The starting design was a 113-residue nanobody that sat against a largely helical face of its target, a plasmid stabilization system protein from Flavobacteriales. All structures and binding effects described here were predicted by computation, and none was measured in an experiment.

Target sequence: MIIWNKRAENSLDKITNYIGKHFSQKEEDVFVIQVLETLTAIAEFPKAYPETKLLKGARKAVIHPHSTLFYRIDSKKKIRLLLFWDNRNNPRKLK

Starting nanobody: DVQLVESGGGLVQPGGSLRLSCAASESISRNVLSAWYRQGPGEQRELVAVILRGGTIVYADSVKGRFTISRDNAKNMVYLLMSNLRPEDTAVYYCNRNNDPPWGQGTQVTVSS

A model of the two together, with the target as the first chain:
Amino acid sequence: MIIWNKRAENSLDKITNYIGKHFSQKEEDVFVIQVLETLTAIAEFPKAYPETKLLKGARKAVIHPHSTLFYRIDSKKKIRLLLFWDNRNNPRKLK
Amino acid sequence: DVQLVESGGGLVQPGGSLRLSCAASESISRNVLSAWYRQGPGEQRELVAVILRGGTIVYADSVKGRFTISRDNAKNMVYLLMSNLRPEDTAVYYCNRNNDPPWGQGTQVTVSS
């Protein structure tokens, strides 16, 4: 089961809006498919992506060269999406 | 708890049409994405269509041009209009919002002559 934090919801919206505004519809479609494929992979293999020191207890999945998903395994059956990160942003905003 | 209820499935002949509905017990104003998935006999659940709150819509290649996803935020509904149905579209169809809590029971679509 995948649970979305509000920060994850809002950050995905910001990234998809950015791609749609500054690139093409095709690039936005590809990104959305990559997000869903990543979520499917995490649901099937929660530990498939490496742990990160940037957020305690979190793992990071690089979805796109400019976009990373941070998530946490809360329990055997609960995966929590923490945020989608634009890799061009200042790491201090991860807090 | 938010509950999702799929409806509108049934038995149809090839070439037929169905409209699936997804009701939620709570407002979908927080929906980043709303999706339809399907699971055929002995198969893994697969994406059919997704609509993002920003208006982006993506379809699986197998349903492009035949299926239409839409939403009505005022009625808290998500729809899947299926046209020109084929036997390979036979599956249990599930809606999902934000990939949140357990999948519902789904609605069975059977396409058979």

Residues are numbered sequentially along each chain, not by an antibody scheme. The binder's Leu33, Leu47 and Val50 gathered around target Leu36, while its Leu52 and Val58 met target Val32. Polar contacts bordered this hydrophobic center, including salt bridges from binder Arg30 and Arg53 to target Glu9 and Asp13, respectively. The CDR3 loop reached target Trp4 and Leu39. Each step altered the incumbent, the best design so far, and its swaps were carried forward only if they improved on it.

The first step changed leucine 52 to tyrosine in CDR2 and gave a poorer predicted binder. Leucine had rested against target Thr16 and Val32, whereas tyrosine met target Leu12 and hydrogen-bonded to Asp13. Binder Thr56 also lost its packing against target Glu28. The new contacts apparently did not repay the old fit.

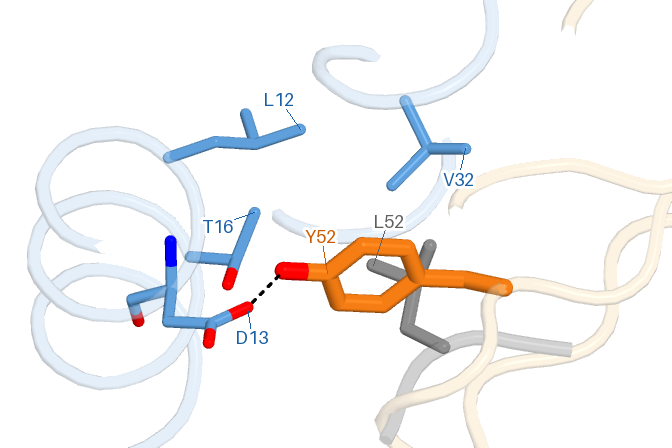
Leucine 52 to tyrosine, with the old side chain in gray, the new one in orange, and target Leu12, Asp13, Thr16 and Val32 in blue. Dashes in these pictures mark polar contacts in a single prediction; some don't hold up in repeat predictions, and the text doesn't count them.

Swapping arginine 30 to isoleucine in CDR1 was predicted to stabilize the complex, and this design became the incumbent. Arginine had paired with target Glu9 but also lay near the positive target Lys6. Isoleucine made no steady contact, so relief from charge repulsion may have outweighed the lost salt bridge.

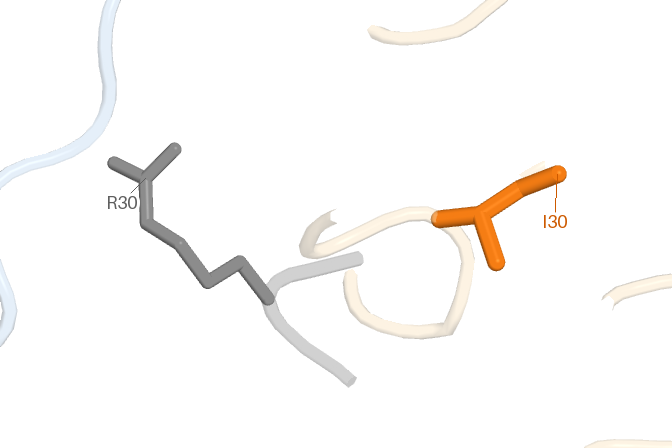
Arginine 30 to isoleucine, with the old binder laid onto the new pose and no target residue near enough to draw.

Next, threonine 56 to lysine in CDR2 made a better predicted binder and was kept. Threonine had touched and hydrogen-bonded to target Glu28. The longer, positive lysine formed salt bridges with target Glu28 and Asp29 and a hydrogen bond to Gln25, a plausible match for this acidic patch.

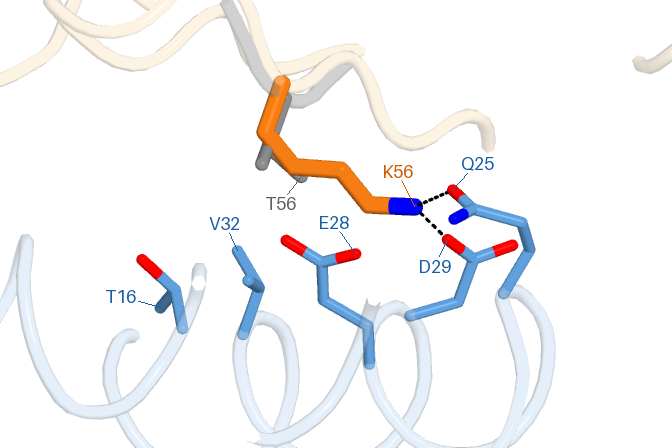
Threonine 56 to lysine beside target Gln25, Glu28 and Asp29.

One step combined arginine 53 to asparagine, isoleucine 57 to phenylalanine and valine 58 to threonine in CDR2 with asparagine 99 to glycine in CDR3. Together they were predicted to destabilize the complex. Binder position 53 gave up salt bridges to target Glu9 and Asp13, and binder Lys56 left target Glu28 and Asp29 for Asp13 and Asn17. The threonine added a hydrogen bond to target Asp29, but the phenylalanine and glycine only grazed the surface. Disrupted charge pairing may have mattered, though no single swap could be blamed.

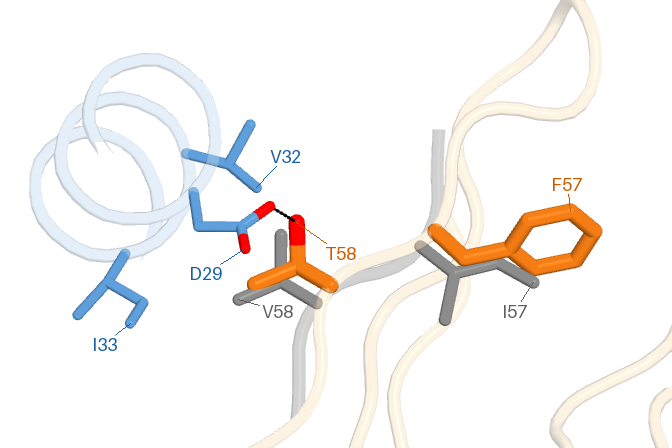
Valine 58 to threonine and isoleucine 57 to phenylalanine near target Asp29, Val32 and Ile33.

Leucine 52 to tyrosine came up again, now alongside binder Ile30 and Lys56, and the result was a far poorer predicted binder. This time the ring kept leucine's partners, target Thr16 and Val32, and hydrogen-bonded to Thr16 and Glu28. However, binder Asn98 lost its backbone hydrogen bond to target Trp4, suggesting that accommodating the ring disturbed the fit elsewhere.

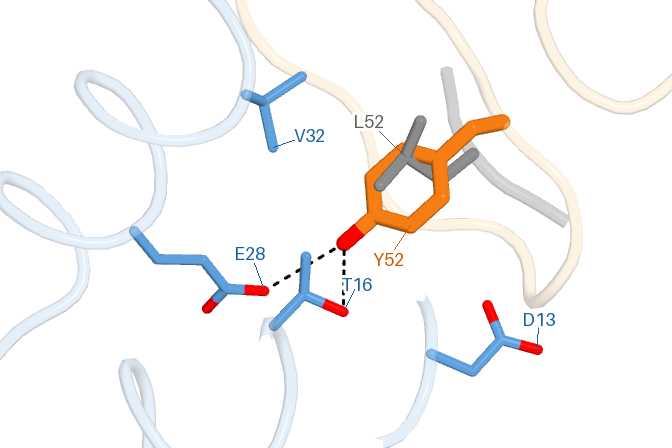
Leucine 52 to tyrosine among target Asp13, Thr16, Glu28 and Val32.

In CDR3, aspartate 100 to alanine left predicted binding about the same, so the incumbent stayed. Aspartate had touched target Met1 and hydrogen-bonded to the backbone of Ile2, while alanine merely brushed target Ile2 and Ala43. The bond from binder Asn98 to target Trp4 vanished here too, so its loss alone seemed insufficient to explain a large penalty.

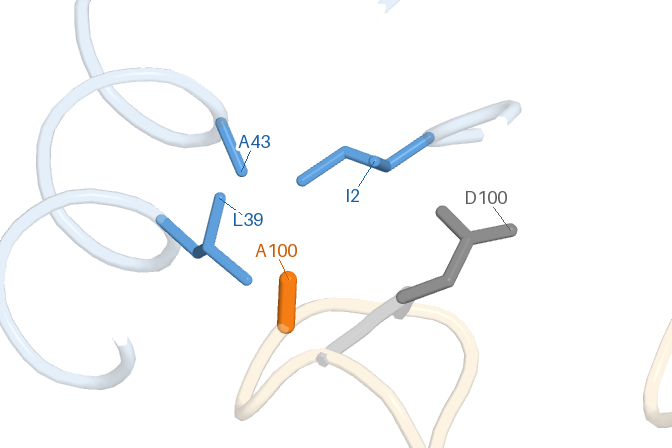
Aspartate 100 to alanine near target Ile2, Leu39 and Ala43, with the old binder laid onto the new pose.

Changing valine 58 to methionine was predicted to destabilize the complex greatly. Both side chains lay against target Asp29, Val32 and Ile33, but binder Leu52 now lost its packing with target Val32, as did binder Arg53 with target Asp13. The longer side chain may have propped CDR2 away from the surface.

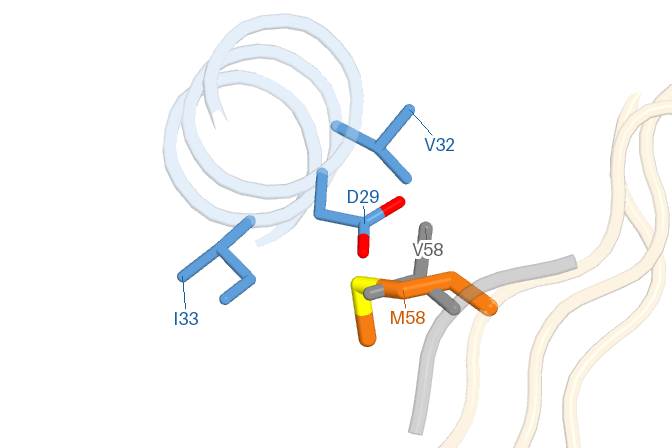
Valine 58 to methionine against target Asp29, Val32 and Ile33.

With leucine 33 to proline in CDR1, the design was a much poorer predicted binder. Leucine had spanned target Trp4 and Leu36, and proline held neither. Binder Val32 and Arg53 lost contacts as well. Proline is shorter and restricts the backbone, so it probably cost both hydrophobic packing and loop shape.

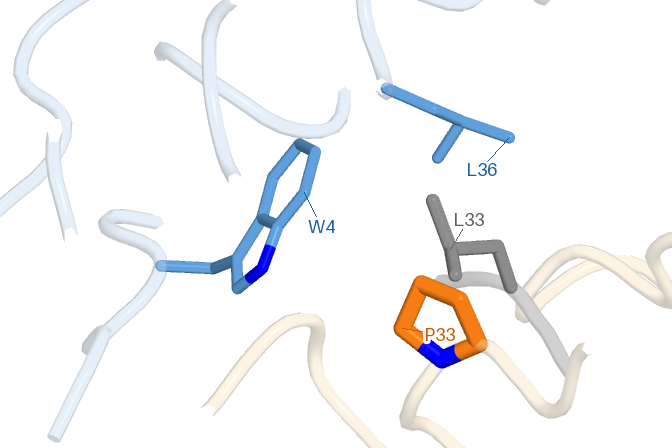
Leucine 33 to proline beside target Trp4 and Leu36.

Valine 50 to methionine in CDR2 was predicted to destabilize the complex strongly. Methionine kept valine's contact with target Leu36 and added target Val32, yet binder Leu33 came away from target Trp4. Extra bulk in an already filled center may have displaced its neighbors.

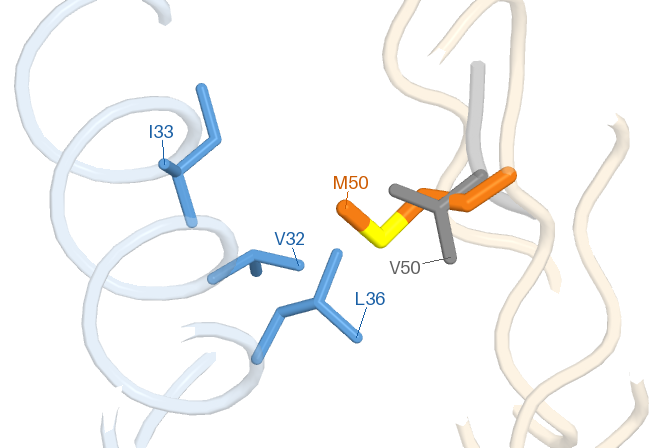
Valine 50 to methionine with target Val32, Ile33 and Leu36.

The swap of leucine 52 to proline yielded a far poorer predicted binder. The nanobody could not be placed reliably on the target, leaving no new contacts to interpret. Proline may have distorted CDR2 while removing the side chain that had covered target Thr16 and Val32.

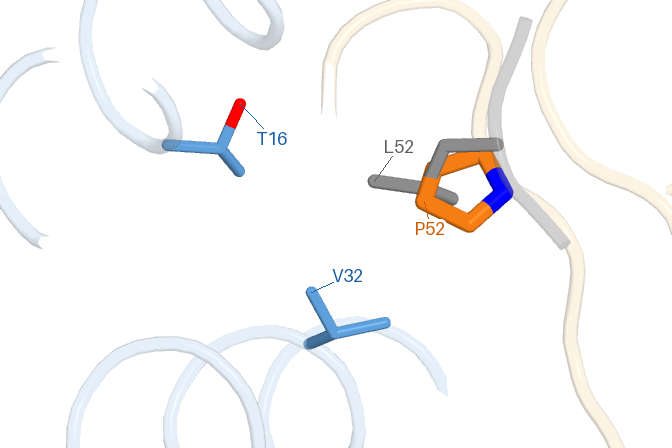
Leucine 52 to proline with target Thr16 and Val32.

At the same site, leucine 52 to tryptophan was predicted to destabilize the complex severely. The large ring kept target Val32 but traded Thr16 for Leu12, and binder Leu33 and Asn98 both lost contacts with target Trp4. Hydrophobicity alone seemed inadequate without leucine's size and shape.

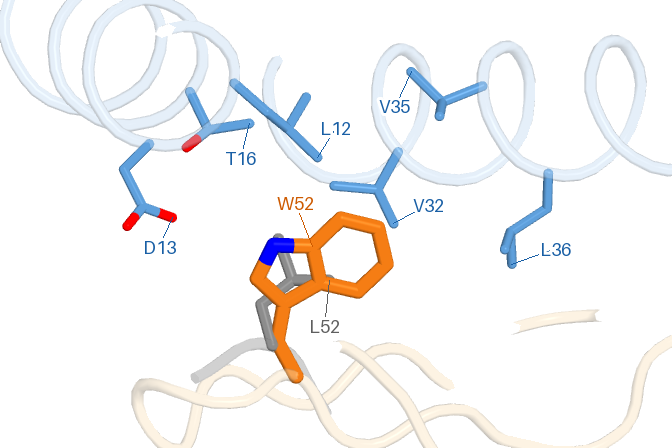
Leucine 52 to tryptophan among target Leu12, Thr16, Val32 and their neighbors.

Another step joined leucine 33 to methionine, arginine 53 to tyrosine, valine 58 to threonine and aspartate 100 to phenylalanine, producing a much poorer predicted binder. The pose shifted. Methionine retained target Trp4 and Leu36, but tyrosine could not replace arginine's salt bridges, threonine lost target Ile33, and phenylalanine lay against target Thr40 and Ala43 instead of Met1 and Ile2. The individual costs could not be separated.

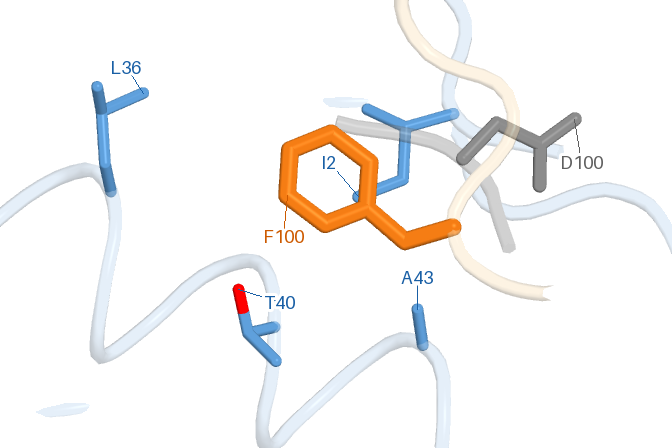
Aspartate 100 to phenylalanine near target Ile2, Leu36, Thr40 and Ala43, with the old binder laid onto the new pose.

Lysine 56 to valine gave a comparable predicted binder, and lysine stayed. Valine leaned on target Glu28 without the salt bridges or the hydrogen bond to target Gln25. Positive charge therefore appeared dispensable here, and the contacts did not fully explain lysine's earlier advantage over threonine.

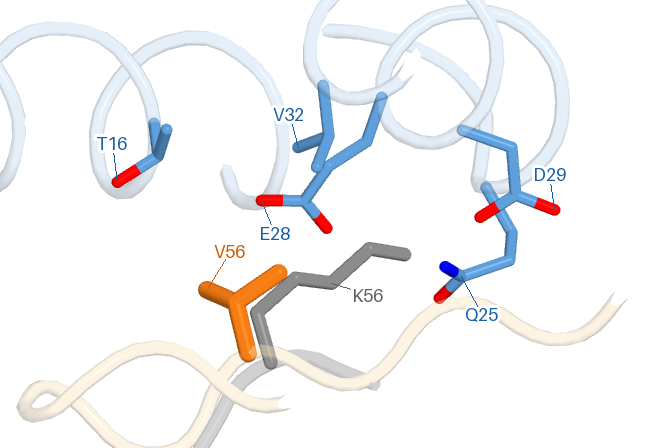
Lysine 56 to valine beside target Gln25, Glu28 and Asp29.

Changing leucine 52 to asparagine was predicted to destabilize the complex. Asparagine lost target Val32 and only skimmed Thr16. It is close to leucine in size but polar, which suggested that this site needed nonpolar character as well as a suitable shape.

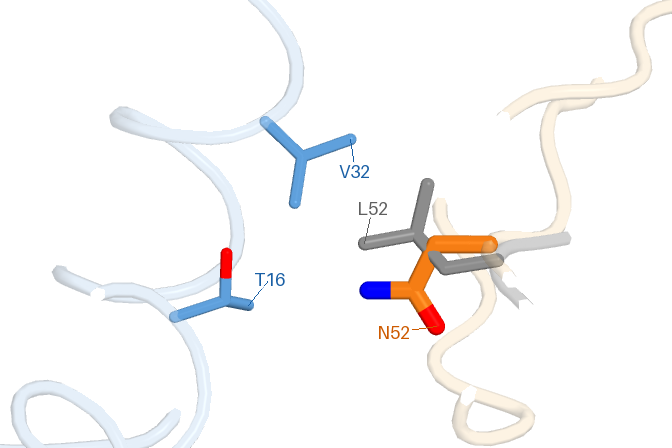
Leucine 52 to asparagine near target Thr16 and Val32.

Glycine 54 to arginine, also in CDR2, made a better predicted binder and became part of the incumbent. Glycine had no steady contact. Arginine lay along target Asp13, Thr16 and Asn17, hydrogen-bonded to Thr16 and formed a salt bridge with target Glu28. Although binder Arg53 lost its packing against target Asp13, the added reach over this polar surface probably more than compensated.

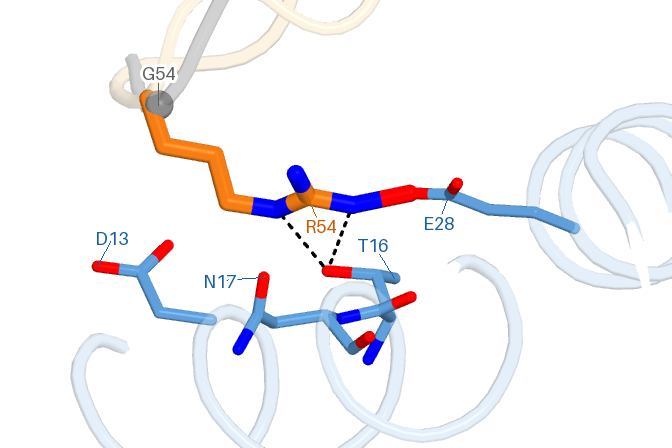
Glycine 54 to arginine with target Asp13, Thr16, Asn17 and Glu28.

Predicted stability was essentially unchanged by proline 101 to glutamine in CDR3, and the swap was not kept. Proline had rested on target Ala43, which glutamine scarcely reached, and binder Asp100 lost target Met1. These peripheral contacts seemed to count for little.

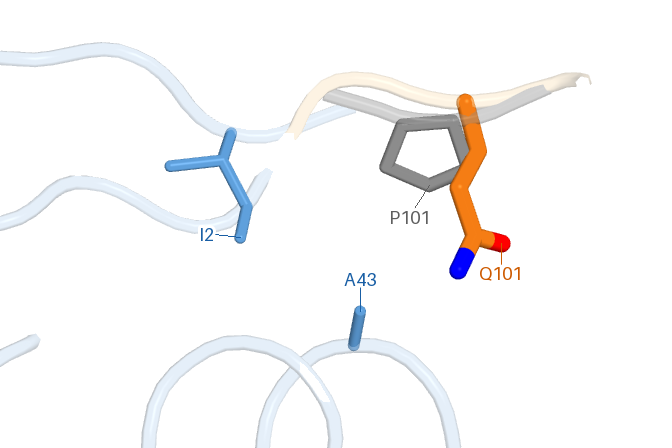
Proline 101 to glutamine near target Ile2 and Ala43.

The next step brought serine 29 to valine in CDR1 together with asparagine 98 to aspartate, asparagine 99 to glycine and proline 101 to glutamine in CDR3. The set was predicted to stabilize the complex, and all four swaps entered the incumbent. Aspartate lay against target Trp4 and hydrogen-bonded to it, where asparagine had offered a backbone bond. Glycine gave up firm contacts with target Leu39 and Thr40, glutamine kept target Ala43, and binder position 29 still had no steady partner. Binder Leu47 gained target Ile33, while binder Leu52 lost target Thr16. A more flexible CDR3 may have settled better around the tryptophan, but no swap could be credited alone.

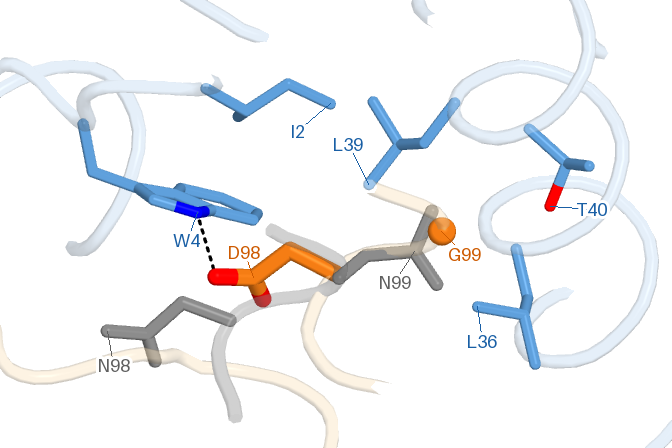
Asparagine 99 to glycine and asparagine 98 to aspartate near target Ile2, Trp4, Leu36, Leu39 and Thr40.

Combining valine 32 to methionine in the binder's CDR1 with leucine 52 to tryptophan, arginine 54 to tyrosine and lysine 56 to histidine gave a poorer predicted binder. Methionine added target Glu9, tryptophan added target Leu12 and Thr16, and tyrosine kept target Asp13. Histidine made hydrogen bonds but lacked lysine's salt bridges. Binder Leu33 lost target Trp4, as it had with the tryptophan swap alone, making that ring a plausible but unproven cause.

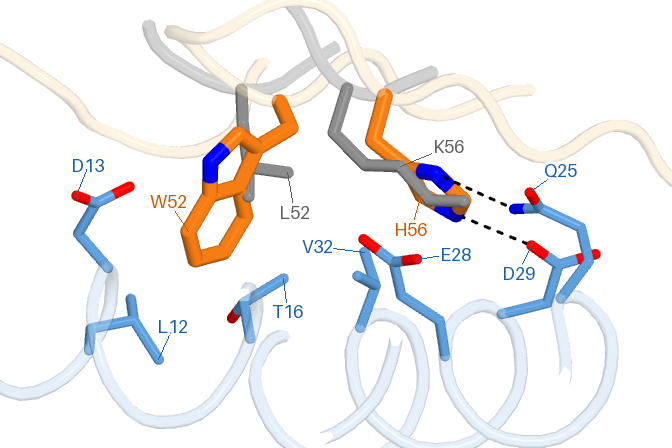
Lysine 56 to histidine and leucine 52 to tryptophan among target Leu12, Thr16, Gln25, Glu28, Asp29 and Val32.

Arginine 54 to histidine produced an equivalent predicted binder, so arginine remained. In this incumbent, arginine's only steady contact was with target Asp13, which histidine preserved while adding a hydrogen bond. A full positive charge seemed unnecessary.

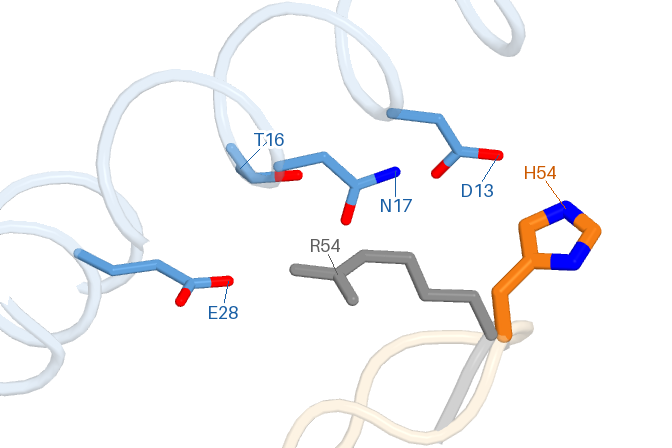
Arginine 54 to histidine with target Asp13, Thr16, Asn17 and Glu28.

The best design overall carried serine 29 to valine, arginine 30 to isoleucine, glycine 54 to arginine, threonine 56 to lysine, asparagine 98 to aspartate, asparagine 99 to glycine and proline 101 to glutamine. It was a far better predicted binder than the starting design, with a confidently modelled interface.

Final nanobody: DVQLVESGGGLVQPGGSLRLSCAASESIVINVLSAWYRQGPGEQRELVAVILRRGKIVYADSVKGRFTISRDNAKNMVYLLMSNLRPEDTAVYYCNRDGDQPWGQGTQVTVSS

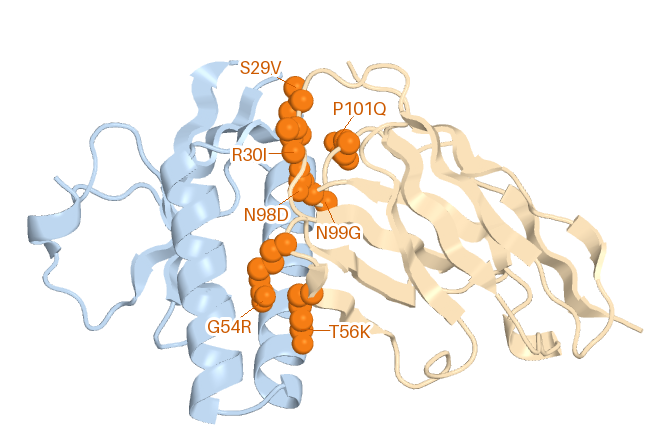
The whole final complex, with the target in pale blue, the binder in pale orange and the side chains that differ from the start as orange spheres.

Against this target, the predictions favored a closely fitted aliphatic center over target Trp4, Val32, Ile33 and Leu36, supplied by binder Leu33, Val50, Leu52 and Val58 with support from framework Tyr37 and Leu47. Around it, they favored isoleucine over arginine at binder position 30, and arginine or histidine at 54 to reach target Asp13. Lysine and valine served about equally at binder position 56, facing target Glu28. Binder Asp98, against target Trp4, was favored as part of a set with the binder's Val29, Gly99 and Gln101, while positions 100 and 101 each tolerated a substitution.

The predictions argued against proline at binder position 33, methionine at 50 or 58, and every replacement tried for Leu52, whether aromatic, polar or proline. Removing binder Arg53 was disfavored too, though only tested in combinations. Overall, they favored adjusting the rim while preserving the center, where a larger side chain could gain local contacts yet cost its neighbors theirs.